Interviewer: A phenylalanine stands out on the helix near the end of our target, UPF0457 protein GTNG_2792 from Geobacillus thermodenitrificans.

The target reads: MMSGIKVEKLNDKLVISWLLSKIEVPISDIVKVTFDDTYGGEEKTAIRIGTPYGATDRLVILTHSNTYILFTTDAISIKNKIFSFINEQLQQK

The starting binder, a nanobody, reads: QLQLVESGGGLVQAGGSMRLSCAASRNSDFNFLGWHRQAPGKQRELVAKIEGGGTDYADSVKGRFTISRDNTKNTVYLQMNSLKVEDTAVYYCAALGSYEPQLYWGQGTQVTVSS

Modelled complex:
Amino acid sequence: MMSGIKVEKLNDKLVISWLLSKIEVPISDIVKVTFDDTYGGEEKTAIRIGTPYGATDRLVILTHSNTYILFTTDAISIKNKIFSFINEQLQQK
Amino acid sequence: QLQLVESGGGLVQAGGSMRLSCAASRNSDFNFLGWHRQAPGKQRELVAKIEGGGTDYADSVKGRFTISRDNTKNTVYLQMNSLKVEDTAVYYCAALGSYEPQLYWGQGTQVTVSS
Repeated sequence: MMSGIKVEKLNDKLVISWLLSKIEVPISDIVKVTFDDTYGGEEKTAIRIGTPYGATDRLVILTHSNTYILFTTDAISIKNKIFSFINEQLQQK
Repeated sequence: QLQLVESGGGLVQAGGSMRLSCAASRNSDFNFLGWHRQAPGKQRELVAKIEGGGTDYADSVKGRFTISRDNTKNTVYLQMNSLKVEDTAVYYCAALGSYEPQLYWGQGTQVTVSS
């Protein structure tokens, strides 16, 4: 069974789930979400989520604390969800 | 990498005024520019924004606070008038890029309103 990466917003956190693992990232800590491979040269310190096996794409989440690299076939959908969560956080009165 | 730097915070008496500044380290195209604040024990909340060429404000600050921008200086301002003790918080500016989701937050500036 091939389980994809899932993302959700829980309060002020981005929750990244893959298999049985969950990672929580404060949304205010997110600097950039990109497909750009310019962060490839600093990959040895990045937290890798998912498997690069097959035709997965790379989604890079840069935060003040860590860099996360998500290997997924749903990279555009996940990026759009994360952008939606960022926007929700920004609009919170 | 682009940075946002807030300045202008400090101590002010209730009824007073203060202007916050948020300078971007380079020219960029933003769909969203906003001021947010976080009081102790509370969640960060939107205070004022410039989005899509329009402005909007939280009800608690309408008529007292004014957001503006100076594109020639890459700077966003928050003019705060008739300050209340309840306005005490760390104030953060935020910017969201027009092209790709590139979220930038400043480090924050403390505003303390004494009675």

What should we know about them?

Designer: That target residue is F83, numbering each chain sequentially rather than by an antibody scheme. All structures, and all verdicts on binding, are computed rather than measured. The starting nanobody has no reliable placement on the target, so its contacts are unknown. Each variant is built on the best design so far, the baseline, and compared with it.

Interviewer: Take binder substitutions K49Y in CDR2 with L96W and E100T in CDR3. Is it true that they leave predicted binding unaffected?

Designer: No, it drops. Aromatic bulk comes in and charged side chains go, but the placement stays uncertain and no single substitution can be blamed.

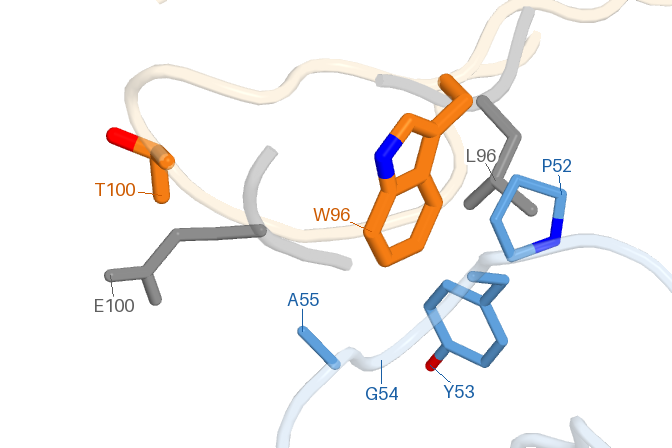
L96W and E100T appear near target P52, Y53, G54 and A55, with the old binder overlaid on the new pose, old side chains gray, new ones orange and target residues blue. Here and below, any dashes link polar atoms that lie close in one sampled model; a bond that most other predictions lack is treated as absent in the text.

Interviewer: Is G54S, in the binder's CDR2, likely to harm binding?

Designer: No, it is predicted to be neutral. Serine adds a small polar side chain, but no dependable pose emerges, and the baseline stays.

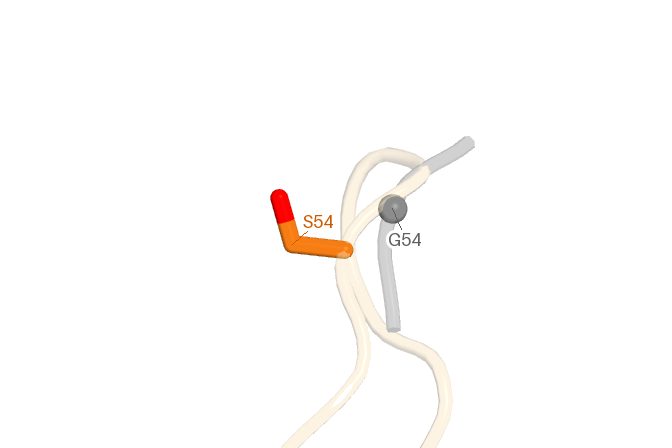
G54S is shown with no target residue near enough to draw.

Interviewer: Up, down or flat: predicted binding after D56N, also in CDR2?

Designer: Down. Asparagine keeps roughly the shape of aspartate without its charge, so the charge may matter, though no contact confirms it.

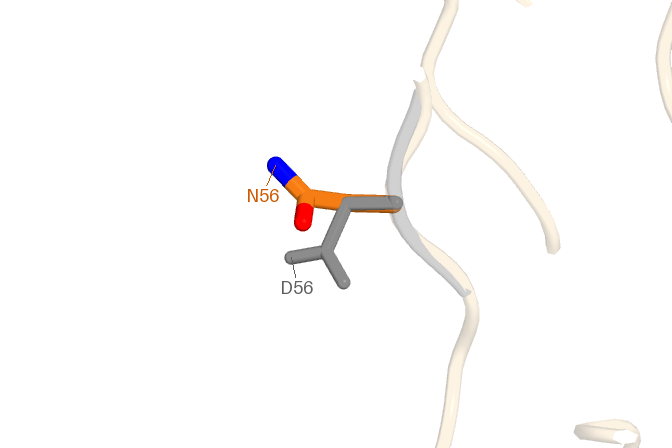
D56N is shown with the old binder overlaid on the new pose and no target residue in range.

Interviewer: Is the L96G variant, altered in CDR3, a stronger binder than the baseline?

Designer: No, it is modelled as weaker. Glycine removes a hydrophobic side chain and loosens the backbone. Either could be costly, but the pose remains unresolved.

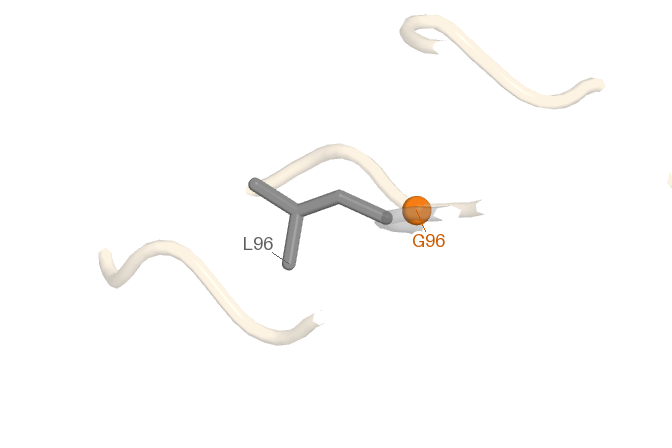
L96G is shown with the old binder superimposed on the new pose and no target residue nearby.

Interviewer: Is binding enhanced by A94F, at the base of CDR3?

Designer: No, predicted binding is diminished. A large ring may be hard to fit where alanine sits, although there is no trustworthy complex to support that.

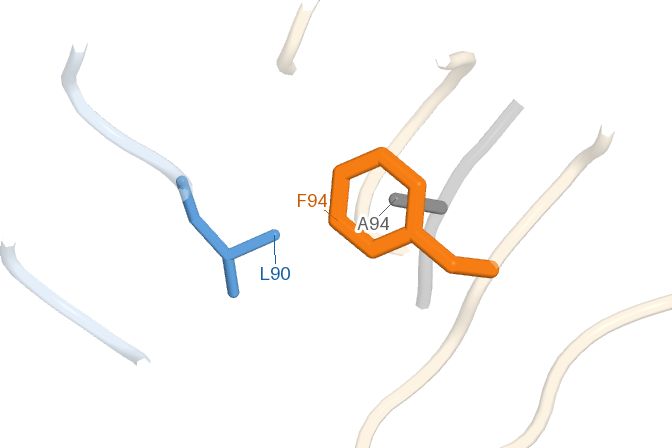
A94F is shown beside target L90.

Interviewer: Would F32K in CDR1, together with D56Q and A94Y, leave binding unchanged?

Designer: No, it is expected to fall. Again binder position 56 loses its charge and 94 gains a ring, which fits the single substitutions, but the pose is too uncertain to say more.

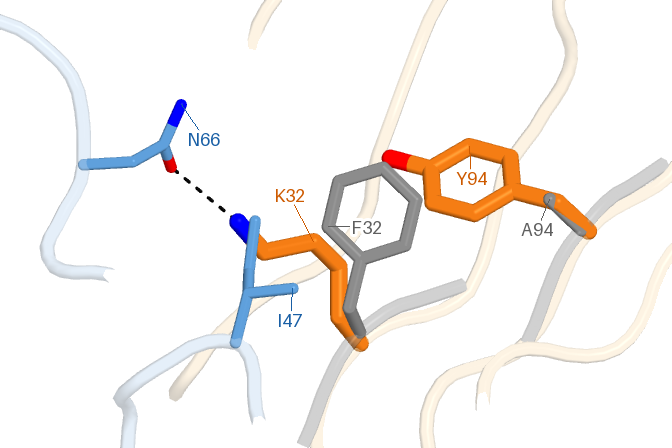
F32K and A94Y appear with target I47 and N66, the old binder overlaid on the new pose.

Interviewer: Are F32Y, E51L and Q102E, one in each CDR, likely to be harmful?

Designer: Yes, the prediction is that together they hurt. The binder still finds no settled position, so contacts offer no explanation.

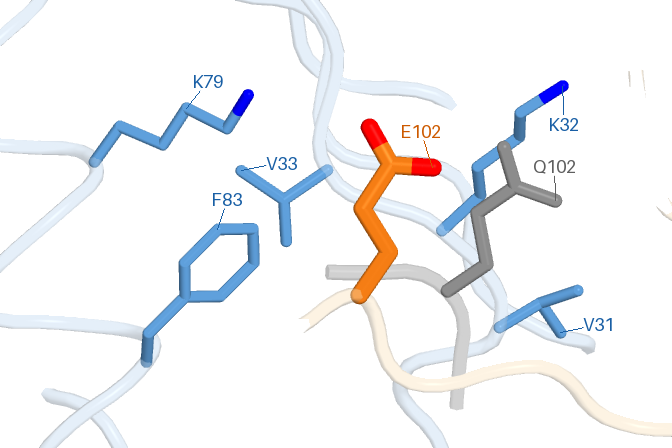
Q102E is shown with target V31, K32, V33, K79 and F83.

Interviewer: And with E51T alone, in CDR2, is computed binding up, down or flat?

Designer: Down, still without a reliable pose. Threonine is shorter than glutamate, so perhaps this position needs a polar group with longer reach.

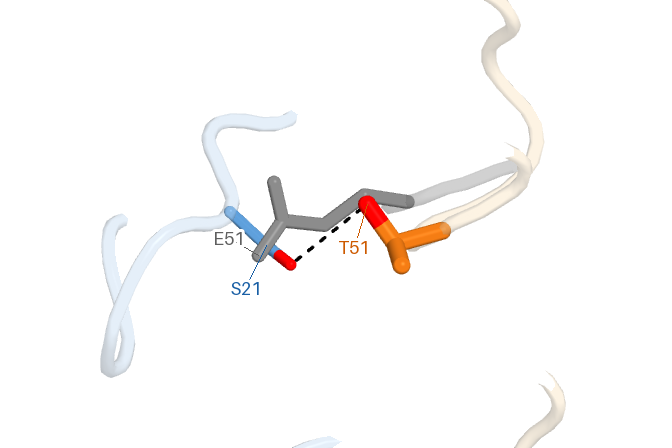
E51T appears near target S21, with the old binder laid over the new pose.

Interviewer: Does P101V, in CDR3, make a stronger binder than the baseline?

Designer: Yes, far stronger in the prediction, and it becomes the baseline. A well-defined pose appears. Binder V101 forms a backbone-to-backbone hydrogen bond with target V33, on a strand, and nestles against target V33, K79 and F83. Proline has no backbone NH to donate, whereas valine has one and favors an extended shape. The substitution probably lets CDR3 pair with the strand while setting a hydrophobic side chain against the helix.

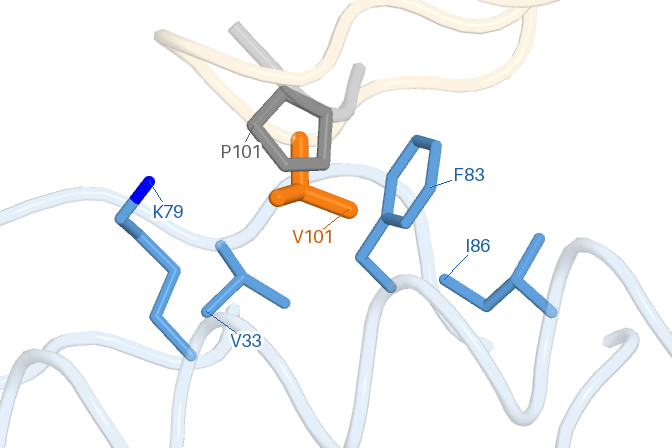
P101V is shown among target V33, K79, F83 and I86.

Interviewer: Now consider F32Y, Y99E and Q102S. Binder F32 rests on target L90 and Q91, Y99 bonds through its backbone to target K79, and Q102 lies against target K32. Is binding enhanced?

Designer: No, it is predicted to be greatly diminished. Binder Y32 keeps only L90, E99 retains the backbone bond, and S102 merely grazes target V31 and K32. Despite new backbone bonds to target K93, binder H36 loses its hydrogen bond to L90 and binder L103 leaves target I86. Binder E100 also ends up near target D37, so repulsion between like charges may contribute.

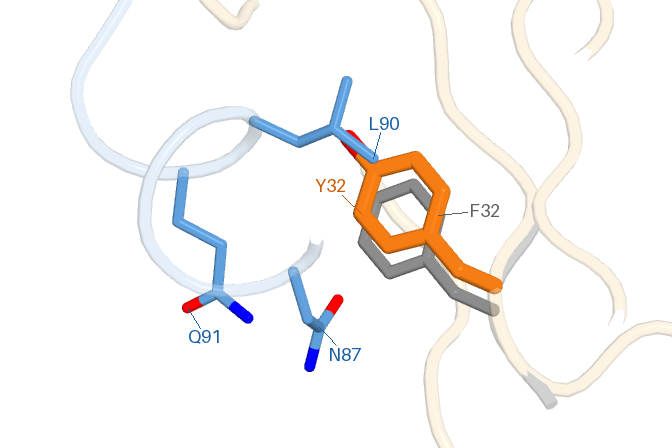
F32Y is shown with target N87, L90 and Q91.

Interviewer: Binder K49 hydrogen-bonds to target Q91, G97 brushes target F83, and E100 forms a salt bridge with target K32. Is it true that K49L, G97W and E100S leave binding unaffected?

Designer: No, predicted binding drops sharply, and the pose is no longer reliable. Leucine cannot make lysine's side-chain hydrogen bond, serine cannot form the salt bridge, and tryptophan may crowd F83. Any of these could be responsible.

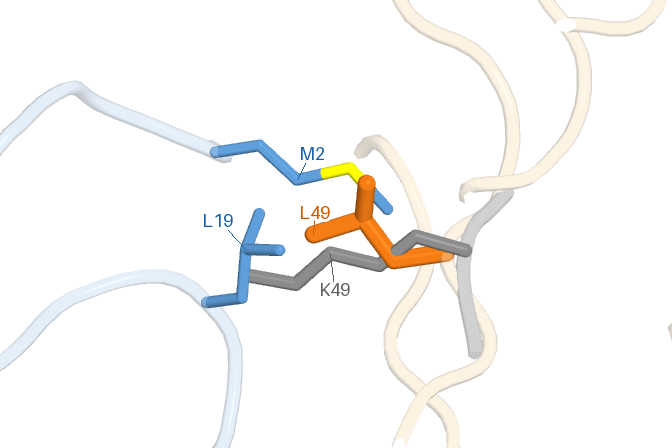
K49L appears with target M2 and L19, the old binder superimposed on the new pose.

Interviewer: Binder L96 lies across target F83, I86, N87 and L90, while V101 touches both strand and helix. Are L96V and V101N likely to do harm?

Designer: Yes, they are predicted to weaken binding. The pose shifts, V96 scarcely reaches L90, and N101 keeps only F83, losing the backbone bond to target V33. New contacts at the target's tail apparently do not compensate. A shorter side chain and a polar one probably cover this hydrophobic patch less well.

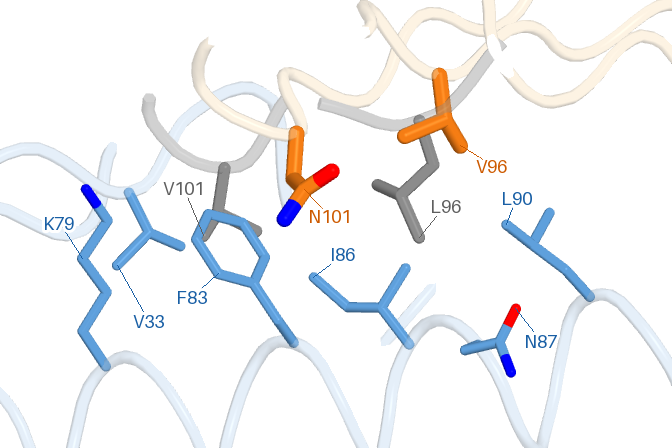
V101N and L96V are shown with target V33, K79, F83, I86, N87 and L90.

Interviewer: Binder L33, in CDR1, has no steady target contact, while E100 and Q102 both lean on target K32. Up, down or flat after L33Q, E100P and Q102S?

Designer: Up, by the prediction, and all three enter the baseline. Binder Q33 still has no steady contact, P100 sits against target T34, and S102 only skims target V31 and K32. The salt bridge to K32 goes, as do backbone bonds to target K79. Meanwhile, binder framework residues E45 and L46 meet target K93, and L46 pairs its backbone with target Q92. Proline may steady CDR3, and the tail contacts may help, but the credit belongs to the set.

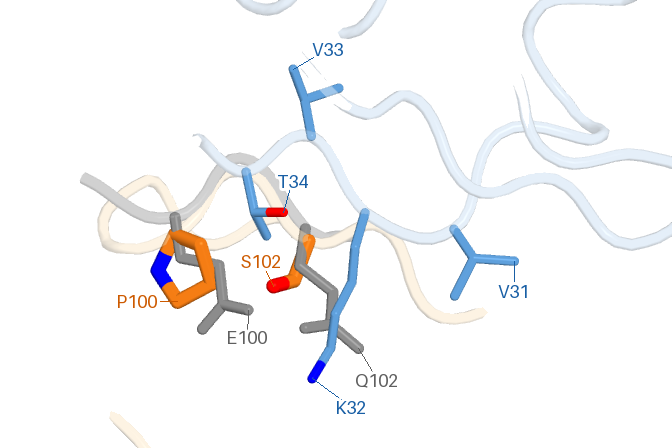
E100P and Q102S are shown along target V31, K32, V33 and T34.

Interviewer: Binder F32 touches target L90 and Q91, and E51 hydrogen-bonds to target N87 and Q91. Is the variant with F32Y and E51Q stronger than the baseline?

Designer: No, it is modelled as equivalent and is not kept. Q51 preserves the bonds to N87 and Q91. Y32 bonds to the backbone of L90 while binder H36 stops doing so, and the salt bridge with target K93 passes from binder D56 to D59. These look like roughly even trades.

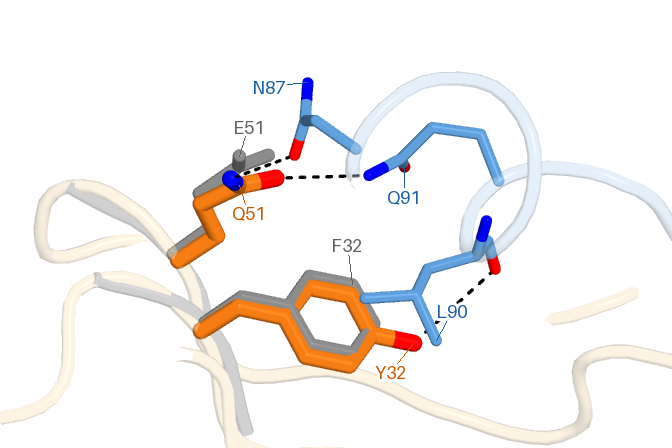
F32Y and E51Q are shown with target N87, L90 and Q91.

Interviewer: Binder N31, in CDR1, rests against target F83, and F32 still meets L90 and Q91. Is binding enhanced by N31D with F32Y?

Designer: No, computed binding is diminished. D31 stays on F83 and Y32 on L90, but binder H36 again loses its bond to L90, this time without tyrosine replacing it. Binder L46 also loses its backbone bond to target Q92. Those losses plausibly explain the decline.

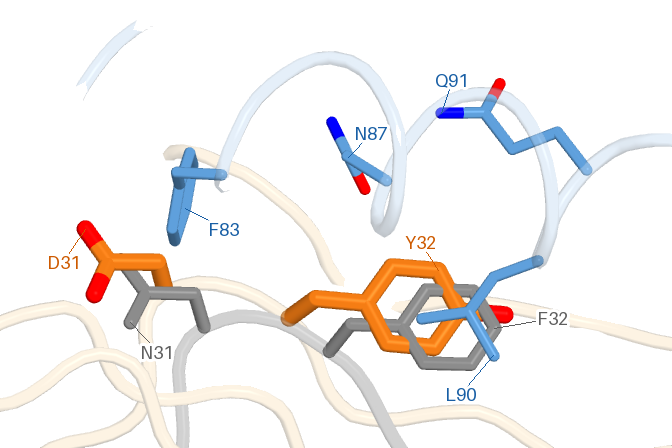
F32Y and N31D are shown with target F83, N87, L90 and Q91.

Interviewer: With binder N31 on target F83 and E51 bonded to target N87 and Q91, would N31D plus E51Q leave binding unaffected?

Designer: No, it is predicted to rise slightly, making this the baseline. Both new residues keep their predecessors' partners, and binder F32 loses touch with Q91, so the contacts do not explain the small gain. They do suggest that position 51 can make its hydrogen bonds without a charge.

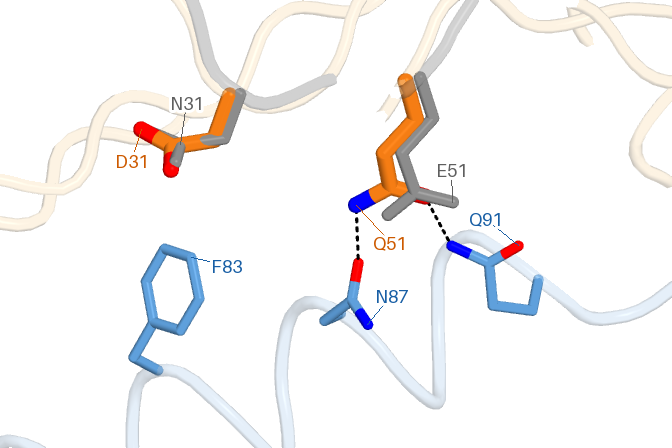
E51Q and N31D are shown with target F83, N87 and Q91.

Interviewer: Binder D56 forms a salt bridge with target K93. Is D56Y likely to be harmful?

Designer: No, it is expected to be neutral, and the baseline stands. Tyrosine hydrogen-bonds to K93 and lies against it, while binder E45 loses its contact there. The new interactions seem to offset the lost ones.

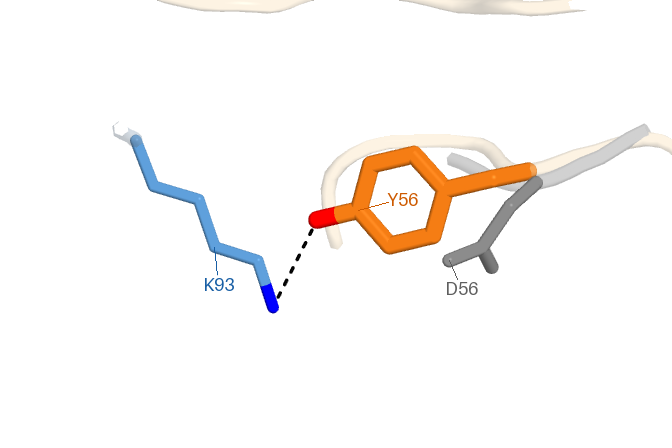
D56Y is shown beside target K93.

Interviewer: Which design comes out best overall?

Designer: The one carrying N31D, L33Q, E51Q, E100P, P101V and Q102S. It is predicted to bind far better than the start, with a confidently modelled interface.

Its sequence is: QLQLVESGGGLVQAGGSMRLSCAASRNSDFDFQGWHRQAPGKQRELVAKIQGGGTDYADSVKGRFTISRDNTKNTVYLQMNSLKVEDTAVYYCAALGSYPVSLYWGQGTQVTVSS

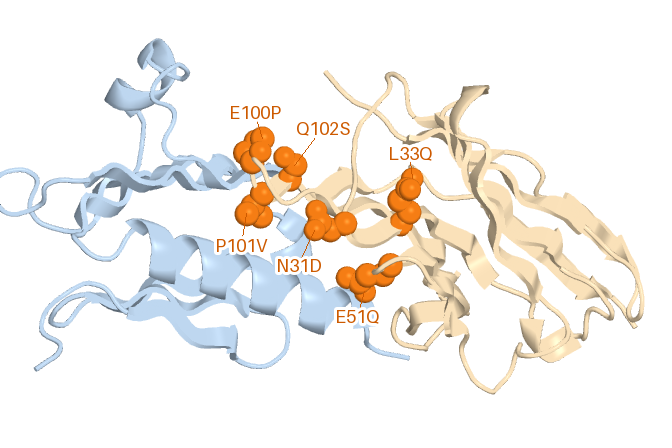
The whole final complex is shown with the target pale blue, the binder pale orange and side chains that differ from the start as orange spheres.

Interviewer: So what does this target want from a binder?

Designer: Above all, the predictions favor a CDR3 that pairs with the target's strand, through backbone bonds from binder V101 to target V33 and from binder L103 to target V31. Valine at 101 is the only substitution that brings a large gain alone. Proline is disfavored there, yet accommodated next door at 100.

They also favor hydrophobic cover for target F83, I86 and L90, supplied by binder L96, V101 and L103, with F32, H36 and W105 gathered around L90. Target N87 and Q91 suit long polar side chains, glutamine or glutamate at binder 51 and lysine at 49. At the tail, binder L46 pairs with the backbone of target Q92, while target K93 accepts aspartate or tyrosine at binder 56.

On the starting design, the predictions argue against a ring at binder 94, glycine at 96, threonine at 51 and asparagine at 56. Less certainly, because the substitutions come in groups, they discourage shortening L96 while making 101 polar, or putting bulk at 97 while removing K49 and E100. Finally, they lean toward phenylalanine at binder 32, since no variant with tyrosine there improves, and each with a defined pose loses the bond from binder H36 to target L90.